# A minibinder against an Arenicella YCII-related domain-containing protein

Target sequence: MPVLVMCQDAENASELRQQHHAAHAEYIDTVLALVCVTGAMCQTPNAIENDTQEGTCFIFDTDDMAVARKLMKYDPYAQAGVYSEVAFVKFNPSAGYWISGIPGVMPGTGKNNG

Starting binder, 82 residues: MSFEEAFEELAKKPVSKEEFFEKMIALMRAMVKEIRERSKGKDPKEARKELRKLILMALDAFDKYEEKAEELEEEEEEEEEG

Predicted complex (target, then binder):
Amino acid sequence: MPVLVMCQDAENASELRQQHHAAHAEYIDTVLALVCVTGAMCQTPNAIENDTQEGTCFIFDTDDMAVARKLMKYDPYAQAGVYSEVAFVKFNPSAGYWISGIPGVMPGTGKNNG
Amino acid sequence: MSFEEAFEELAKKPVSKEEFFEKMIALMRAMVKEIRERSKGKDPKEARKELRKLILMALDAFDKYEEKAEELEEEEEEEEEG
């Protein structure tokens, strides 16, 4: 059962993201085997294109909350203060095209090793 | 040199948390690249298991390094002048 993590950006996050983007990208690629998906959380009244990012979402391929907390603890963005709030929720995926092991689908009942 | 041996050598020297983190990520990236390369054309489940184990060990090593660095700093600061 994966862990869903929702990170809300701090007021000065845009500047910090620019400063720390390379380190964050390297970190995520390094821990990618535990990442089901990650992406920008965006909110704009006229969501047409190039939404302003207001946070980051992760779904981690672990059922251990302590592992999810450590993954966020060592995220360069978290260490730099990009996130003002980080919420962890155990997530039980039940349906969707991300579920079946095809690109963009999570395998099985949340784990690929079965 | 094994992954655990490389982590242990990095943890022996008290460097800044930033320097340790940078060196550990660089080590992890090199090993991730090696695992990915040798796993081409093989069962991807076995490569993923190996990568997951590497990540979990690295996260634990980060915590242990922070504890050791703090202990060494406290010992150095507690030294009295004669």

The target's site combined a helical stretch around E26, Y27, D29, T30 and V31, loop residues A33, L34 and D61, and a helical surface carrying V67, K70, L71, K73, Y74 and P76. The binder met it with helices 2 and 3.

All structures and binding outcomes here were predicted in silico, not measured. Changes refer to binder residues, and each variant was built on and compared with the reference, the best design up to that point.

## Along helix 3

R48H/L51V changed two helix 3 residues beside target A33, which R48 grazed and L51 rested against. Predicted binding was essentially unchanged, and the starting design remained the reference. Both new side chains packed on A33, suggesting room for smaller residues here. Binder R29 picked up a salt bridge to target D29, while binder R36 lost its bonds to it.

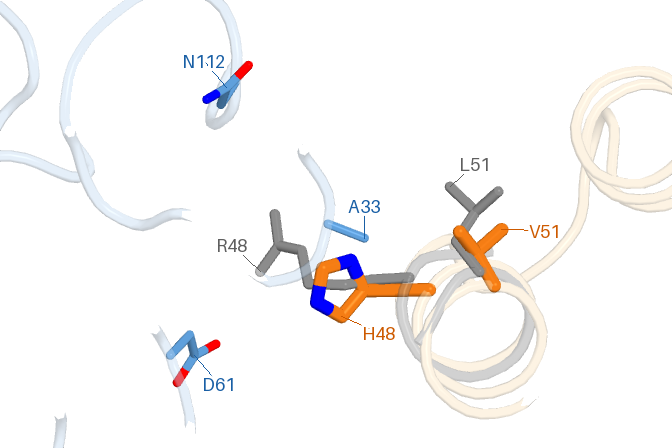
R48H/L51V near target A33, D61 and N112, with old side chains in gray, new ones in orange and target residues in blue. Each close-up shows one of several predicted models, with close polar atoms joined by dashes; the text follows the consensus of the predictions, so the two can differ.

L59E/D60S replaced a leucine lying against target K70 and L71 and an aspartate that just reached K70. The pair was predicted to weaken binding sharply, and no reliable bound arrangement emerged. Burying a carboxylate against L71 was a plausible cost, though D60S may have contributed.

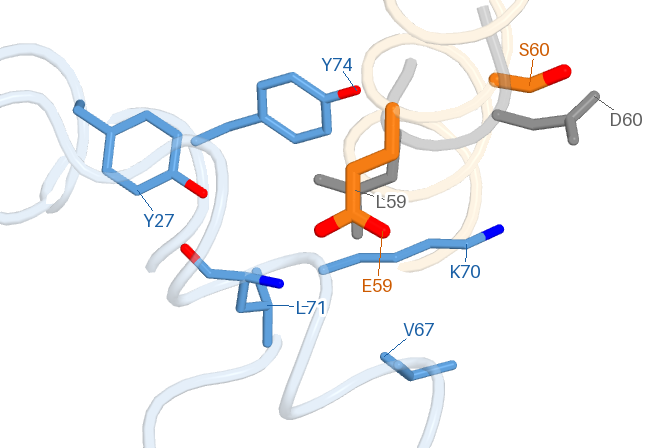
L59E/D60S overlaid on the reference pose, with target Y27, V67, K70, L71 and Y74.

In R52K/E66M, the original arginine lay against target A33 and L34 and held D61 through a salt bridge and a backbone hydrogen bond. The glutamate paired with target K73 and both packed on and hydrogen-bonded to Y74. The variant was expected neither to help nor to hurt, and was not kept. K52 preserved the packing and salt bridge, M66 only brushed Y74, and binder R48 gained a hydrogen bond to the target A33 backbone. The polar contacts of E66 appeared dispensable.

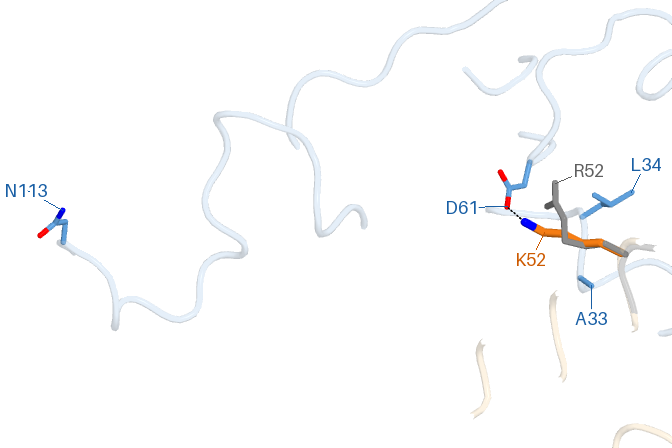
R52K with target A33, L34, D61 and N113.

L56F/F62T altered the residues touching target V67 and Y74, respectively. Predicted binding stayed about level, so the reference stood. F56 also reached target L34, and T62 still met Y74, but binder L51, L59 and D63 lost contacts with target A33, L71 and K73, respectively. Gains and losses may have cancelled.

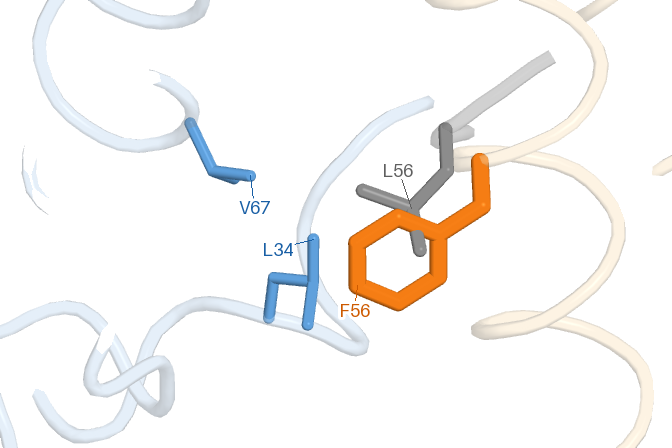
L56F beside target L34 and V67.

## Across the two-helix face

F21I/R29H/F62Y spanned both helices. F21 had lain on target Y74 and P76, R29 had packed and paired with E26, and F62 had touched Y74. The combination was expected to hurt binding, and its placement on the target was uncertain. Losing a ring at 21 or a dependable positive charge at 29 could have mattered, as could the added hydroxyl at 62.

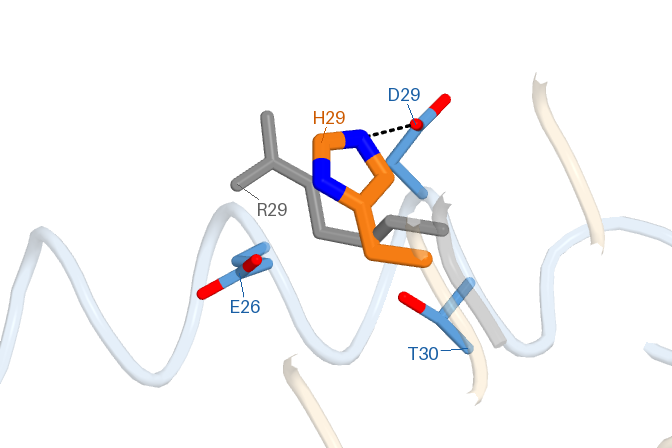
R29H near target E26, D29 and T30.

I55Q/E66R changed the isoleucine nestled among target V31, A33 and L34, along with the glutamate at K73 and Y74. It was predicted to weaken binding greatly and yielded no dependable pose. A polar amide probably suited that nonpolar patch poorly, and arginine may have been repelled by target K73.

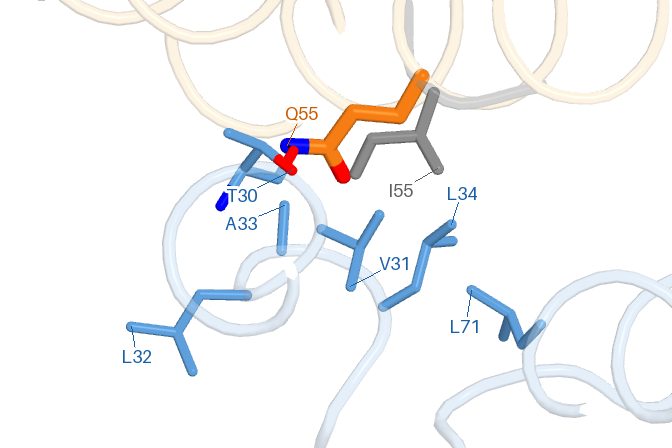
I55Q with target T30, V31, L32, A33, L34 and L71.

R48A/I55Y changed the same isoleucine and the arginine grazing target A33. A large loss of binding was predicted, with no settled position for the binder. Since R48 had touched so little, the likelier cause was a tyrosine too bulky for the space around 55.

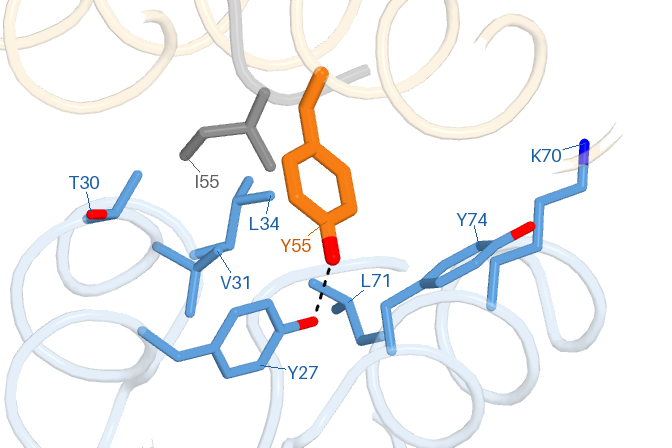
I55Y with target Y27, T30, V31, L34, K70, L71 and Y74.

K45R/R52I/F62Y combined a helix 3 position lacking steady target contact with the residues at target D61 and Y74. The changes were expected to hurt, and the complex could not be modelled with confidence. Unlike lysine, isoleucine could not pair with D61, which offered one explanation.

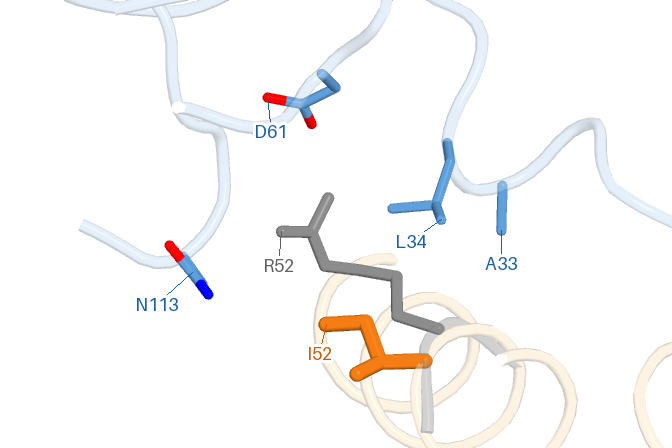
R52I overlaid on the reference pose, with target A33, L34, D61 and N113.

M28G/L51F/F62Y changed residues resting on target T30, A33 and Y74, respectively. This variant was predicted to weaken binding severely and left the docking unresolved. Glycine may have removed packing and loosened helix 2, while phenylalanine may have crowded A33. All the variants containing F62Y fared poorly, but none tested it alone.

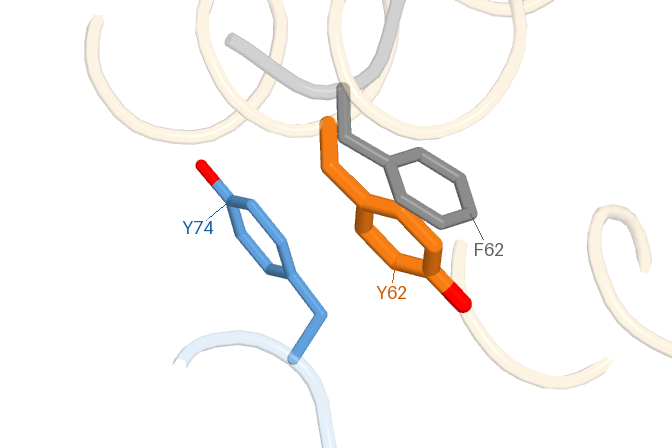
F62Y beside target Y74.

F21Q/R52L/D60H replaced the ring on target Y74 and P76, the arginine holding D61, and the aspartate near K70. It was expected to hurt badly and gave no trustworthy pose. As in earlier variants, losing the ring at 21 or the charge at 52 accompanied a decline, although the effects could not be separated.

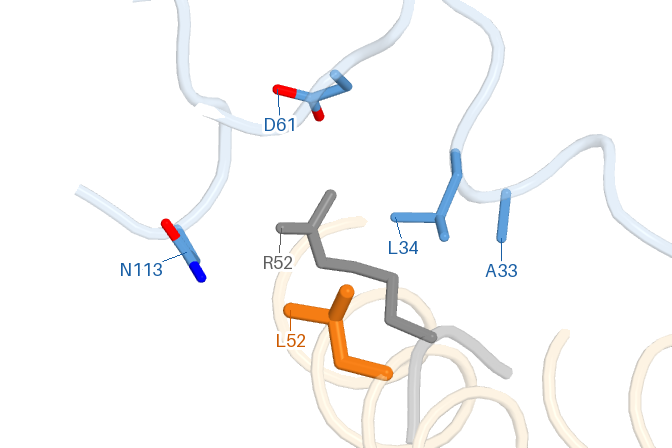
R52L overlaid on the reference pose, with target A33, L34, D61 and N113.

## Helix 2 and the edges of the site

M31G/E34A/E66H changed two helix 2 residues without steady target contacts, plus the glutamate bound to target K73 and Y74. It was predicted to strengthen binding greatly and became the reference.

H66 packed on target Y74 without the former polar bonds, while G31 and A34 stayed out of contact. Elsewhere, binder F21 reached target A23, I25 reached T30, and R48 hydrogen-bonded to the A33 backbone. Binder R36 let go of target D29, and R52 of A33. Histidine may have suited the tyrosine ring, or the smaller residues may have let helix 2 settle differently. No single change could be credited.

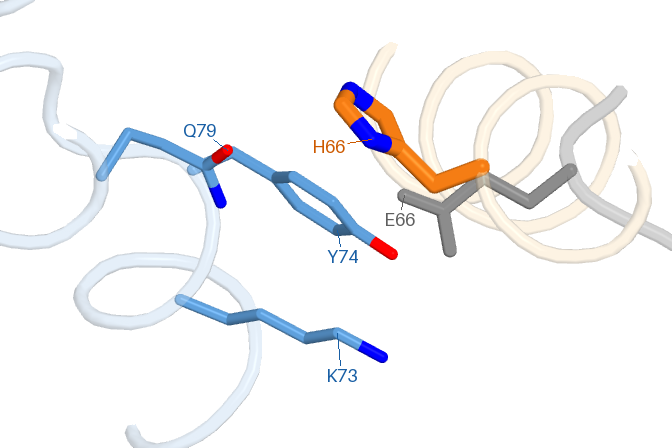
E66H with target K73, Y74 and Q79.

R29K/V32R altered the helix 2 arginine paired with target E26 and a valine that skimmed T30. The pair was expected to help binding and was carried forward as the new reference. K29 kept the E26 salt bridge and packed on T30. R32 formed a salt bridge and backbone hydrogen bond with target D29, while binder L51 lost contact with target A33. The gain plausibly came from engaging both acidic residues, with R32 taking the role R36 once had.

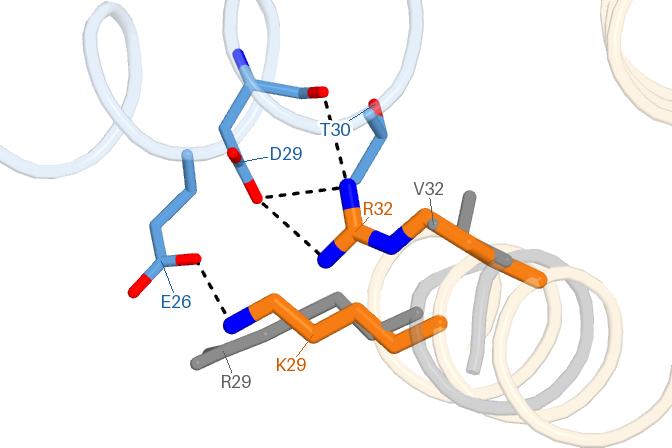
R29K/V32R with target E26, D29 and T30.

## In and around the nonpolar middle

M24H/L56Y changed a helix 2 methionine with no lasting target contact and the leucine on target V67. It was predicted to weaken binding markedly. H24 remained out of contact, Y56 touched target L34 and V67, and binder K29 lost its packing on target T30. Phenylalanine had been tolerated at 56 in an earlier background, so the hydroxyl may have been unwelcome, or H24 may have disturbed the binder's own packing.

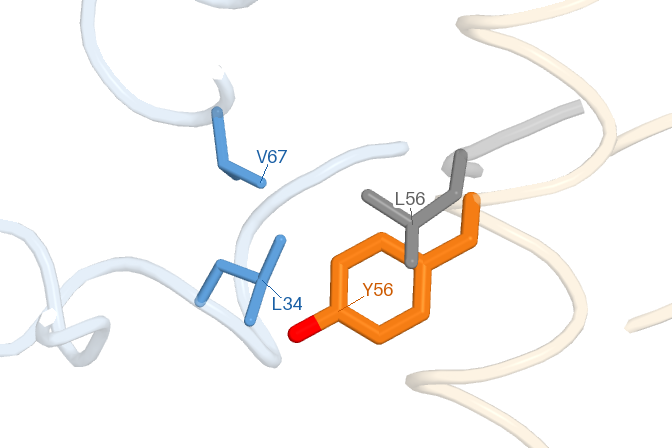
L56Y beside target L34 and V67.

M24H/I55T paired the same methionine change with one at the isoleucine on target V31, A33 and L34. This too was expected to hurt greatly. T55 kept V31 and L34 but lost A33, and binder K29 again slipped off target T30. Threonine probably filled the nonpolar patch less well, though the shared M24H could have driven both declines.

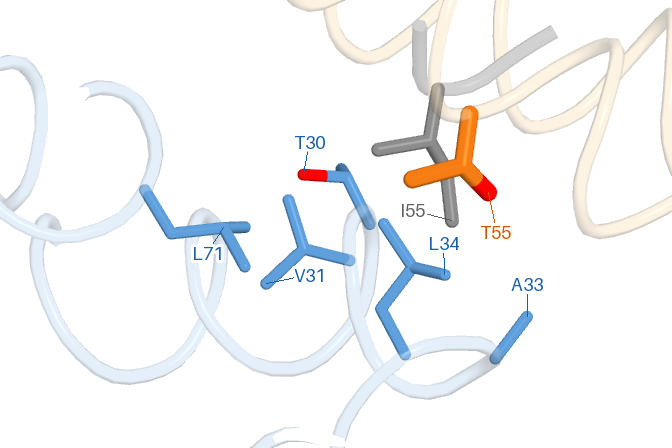
I55T with target T30, V31, A33, L34 and L71.

F20Y/M28I/L56Y changed a helix 2 phenylalanine without steady target contact and the residues on target T30 and V67. A steep fall in binding was predicted. Y20 stayed off the target, I28 retained T30, and Y56 again added L34. Binder D63 gained a salt bridge to target K73, while F62 lost a contact it made with target Y27 in the reference. The contacts did not clearly explain so large a drop, but the recurrence of L56Y made it a suspect.

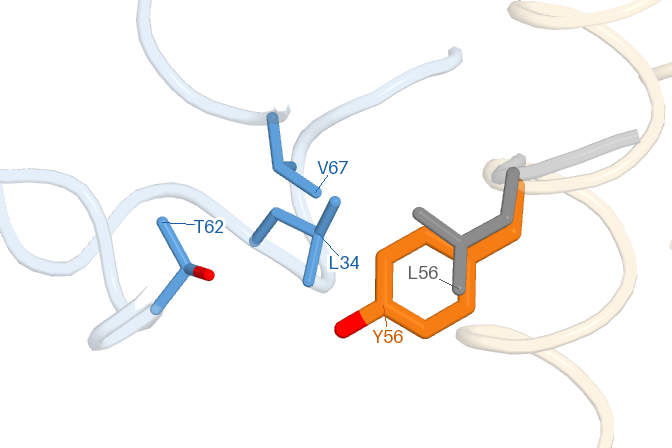
L56Y with target L34, T62 and V67.

M28I/F62A changed the methionine on target T30 and the ring touching Y27 and Y74. It was predicted to weaken binding. I28 kept T30, and A62 packed on Y74 and made a backbone hydrogen bond to it, but missed Y27. Binder K29, L59 and D63 added contacts with target E26, Y74 and K73, respectively, while F21 lost A23 and I55 lost A33. Reduced nonpolar packing may have outweighed the additions, though threonine had been tolerated at 62 earlier and M28I could also have been responsible.

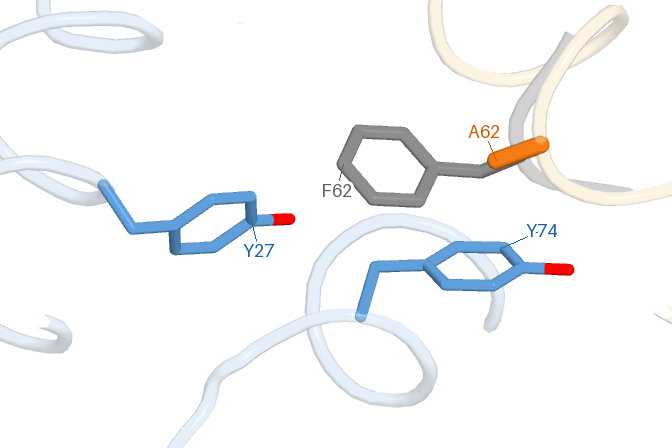
F62A with target Y27 and Y74.

## The whole interface

The best design carried R29K/M31G/V32R/E34A/E66H. It was predicted to bind far more strongly than the starting design, with a confidently modelled interface.

Final sequence: MSFEEAFEELAKKPVSKEEFFEKMIALMKAGRKAIRERSKGKDPKEARKELRKLILMALDAFDKYHEKAEELEEEEEEEEEG

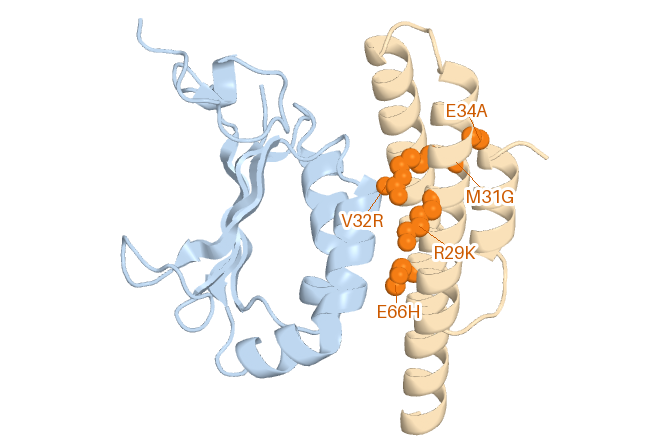
The final complex, with the target in pale blue, the binder in pale orange and side chains differing from the start as orange spheres.

The predictions favored a nonpolar middle: binder I55 on target V31, A33 and L34, L56 on V67, and L59 on K70 and L71. Binder F21, I25, M28 and F62 extended that packing over target A23, Y27, T30, Y74 and P76. Around it, they favored positive side chains at binder 29, 32 and 52, facing target E26, D29 and D61. Binder D60 and D63 paired with target K70, and D63 and H66 met Y74, while a salt bridge to K73 appeared unnecessary.

The changes to avoid, all inferred from combined variants, were polar or oversized residues at binder 55, a negative charge at 59, and loss of the ring at 21 or the positive charge at 52. Tyrosine at 56 or 62, histidine at 24, and glycine or isoleucine at 28 also appeared only in variants predicted to bind more weakly.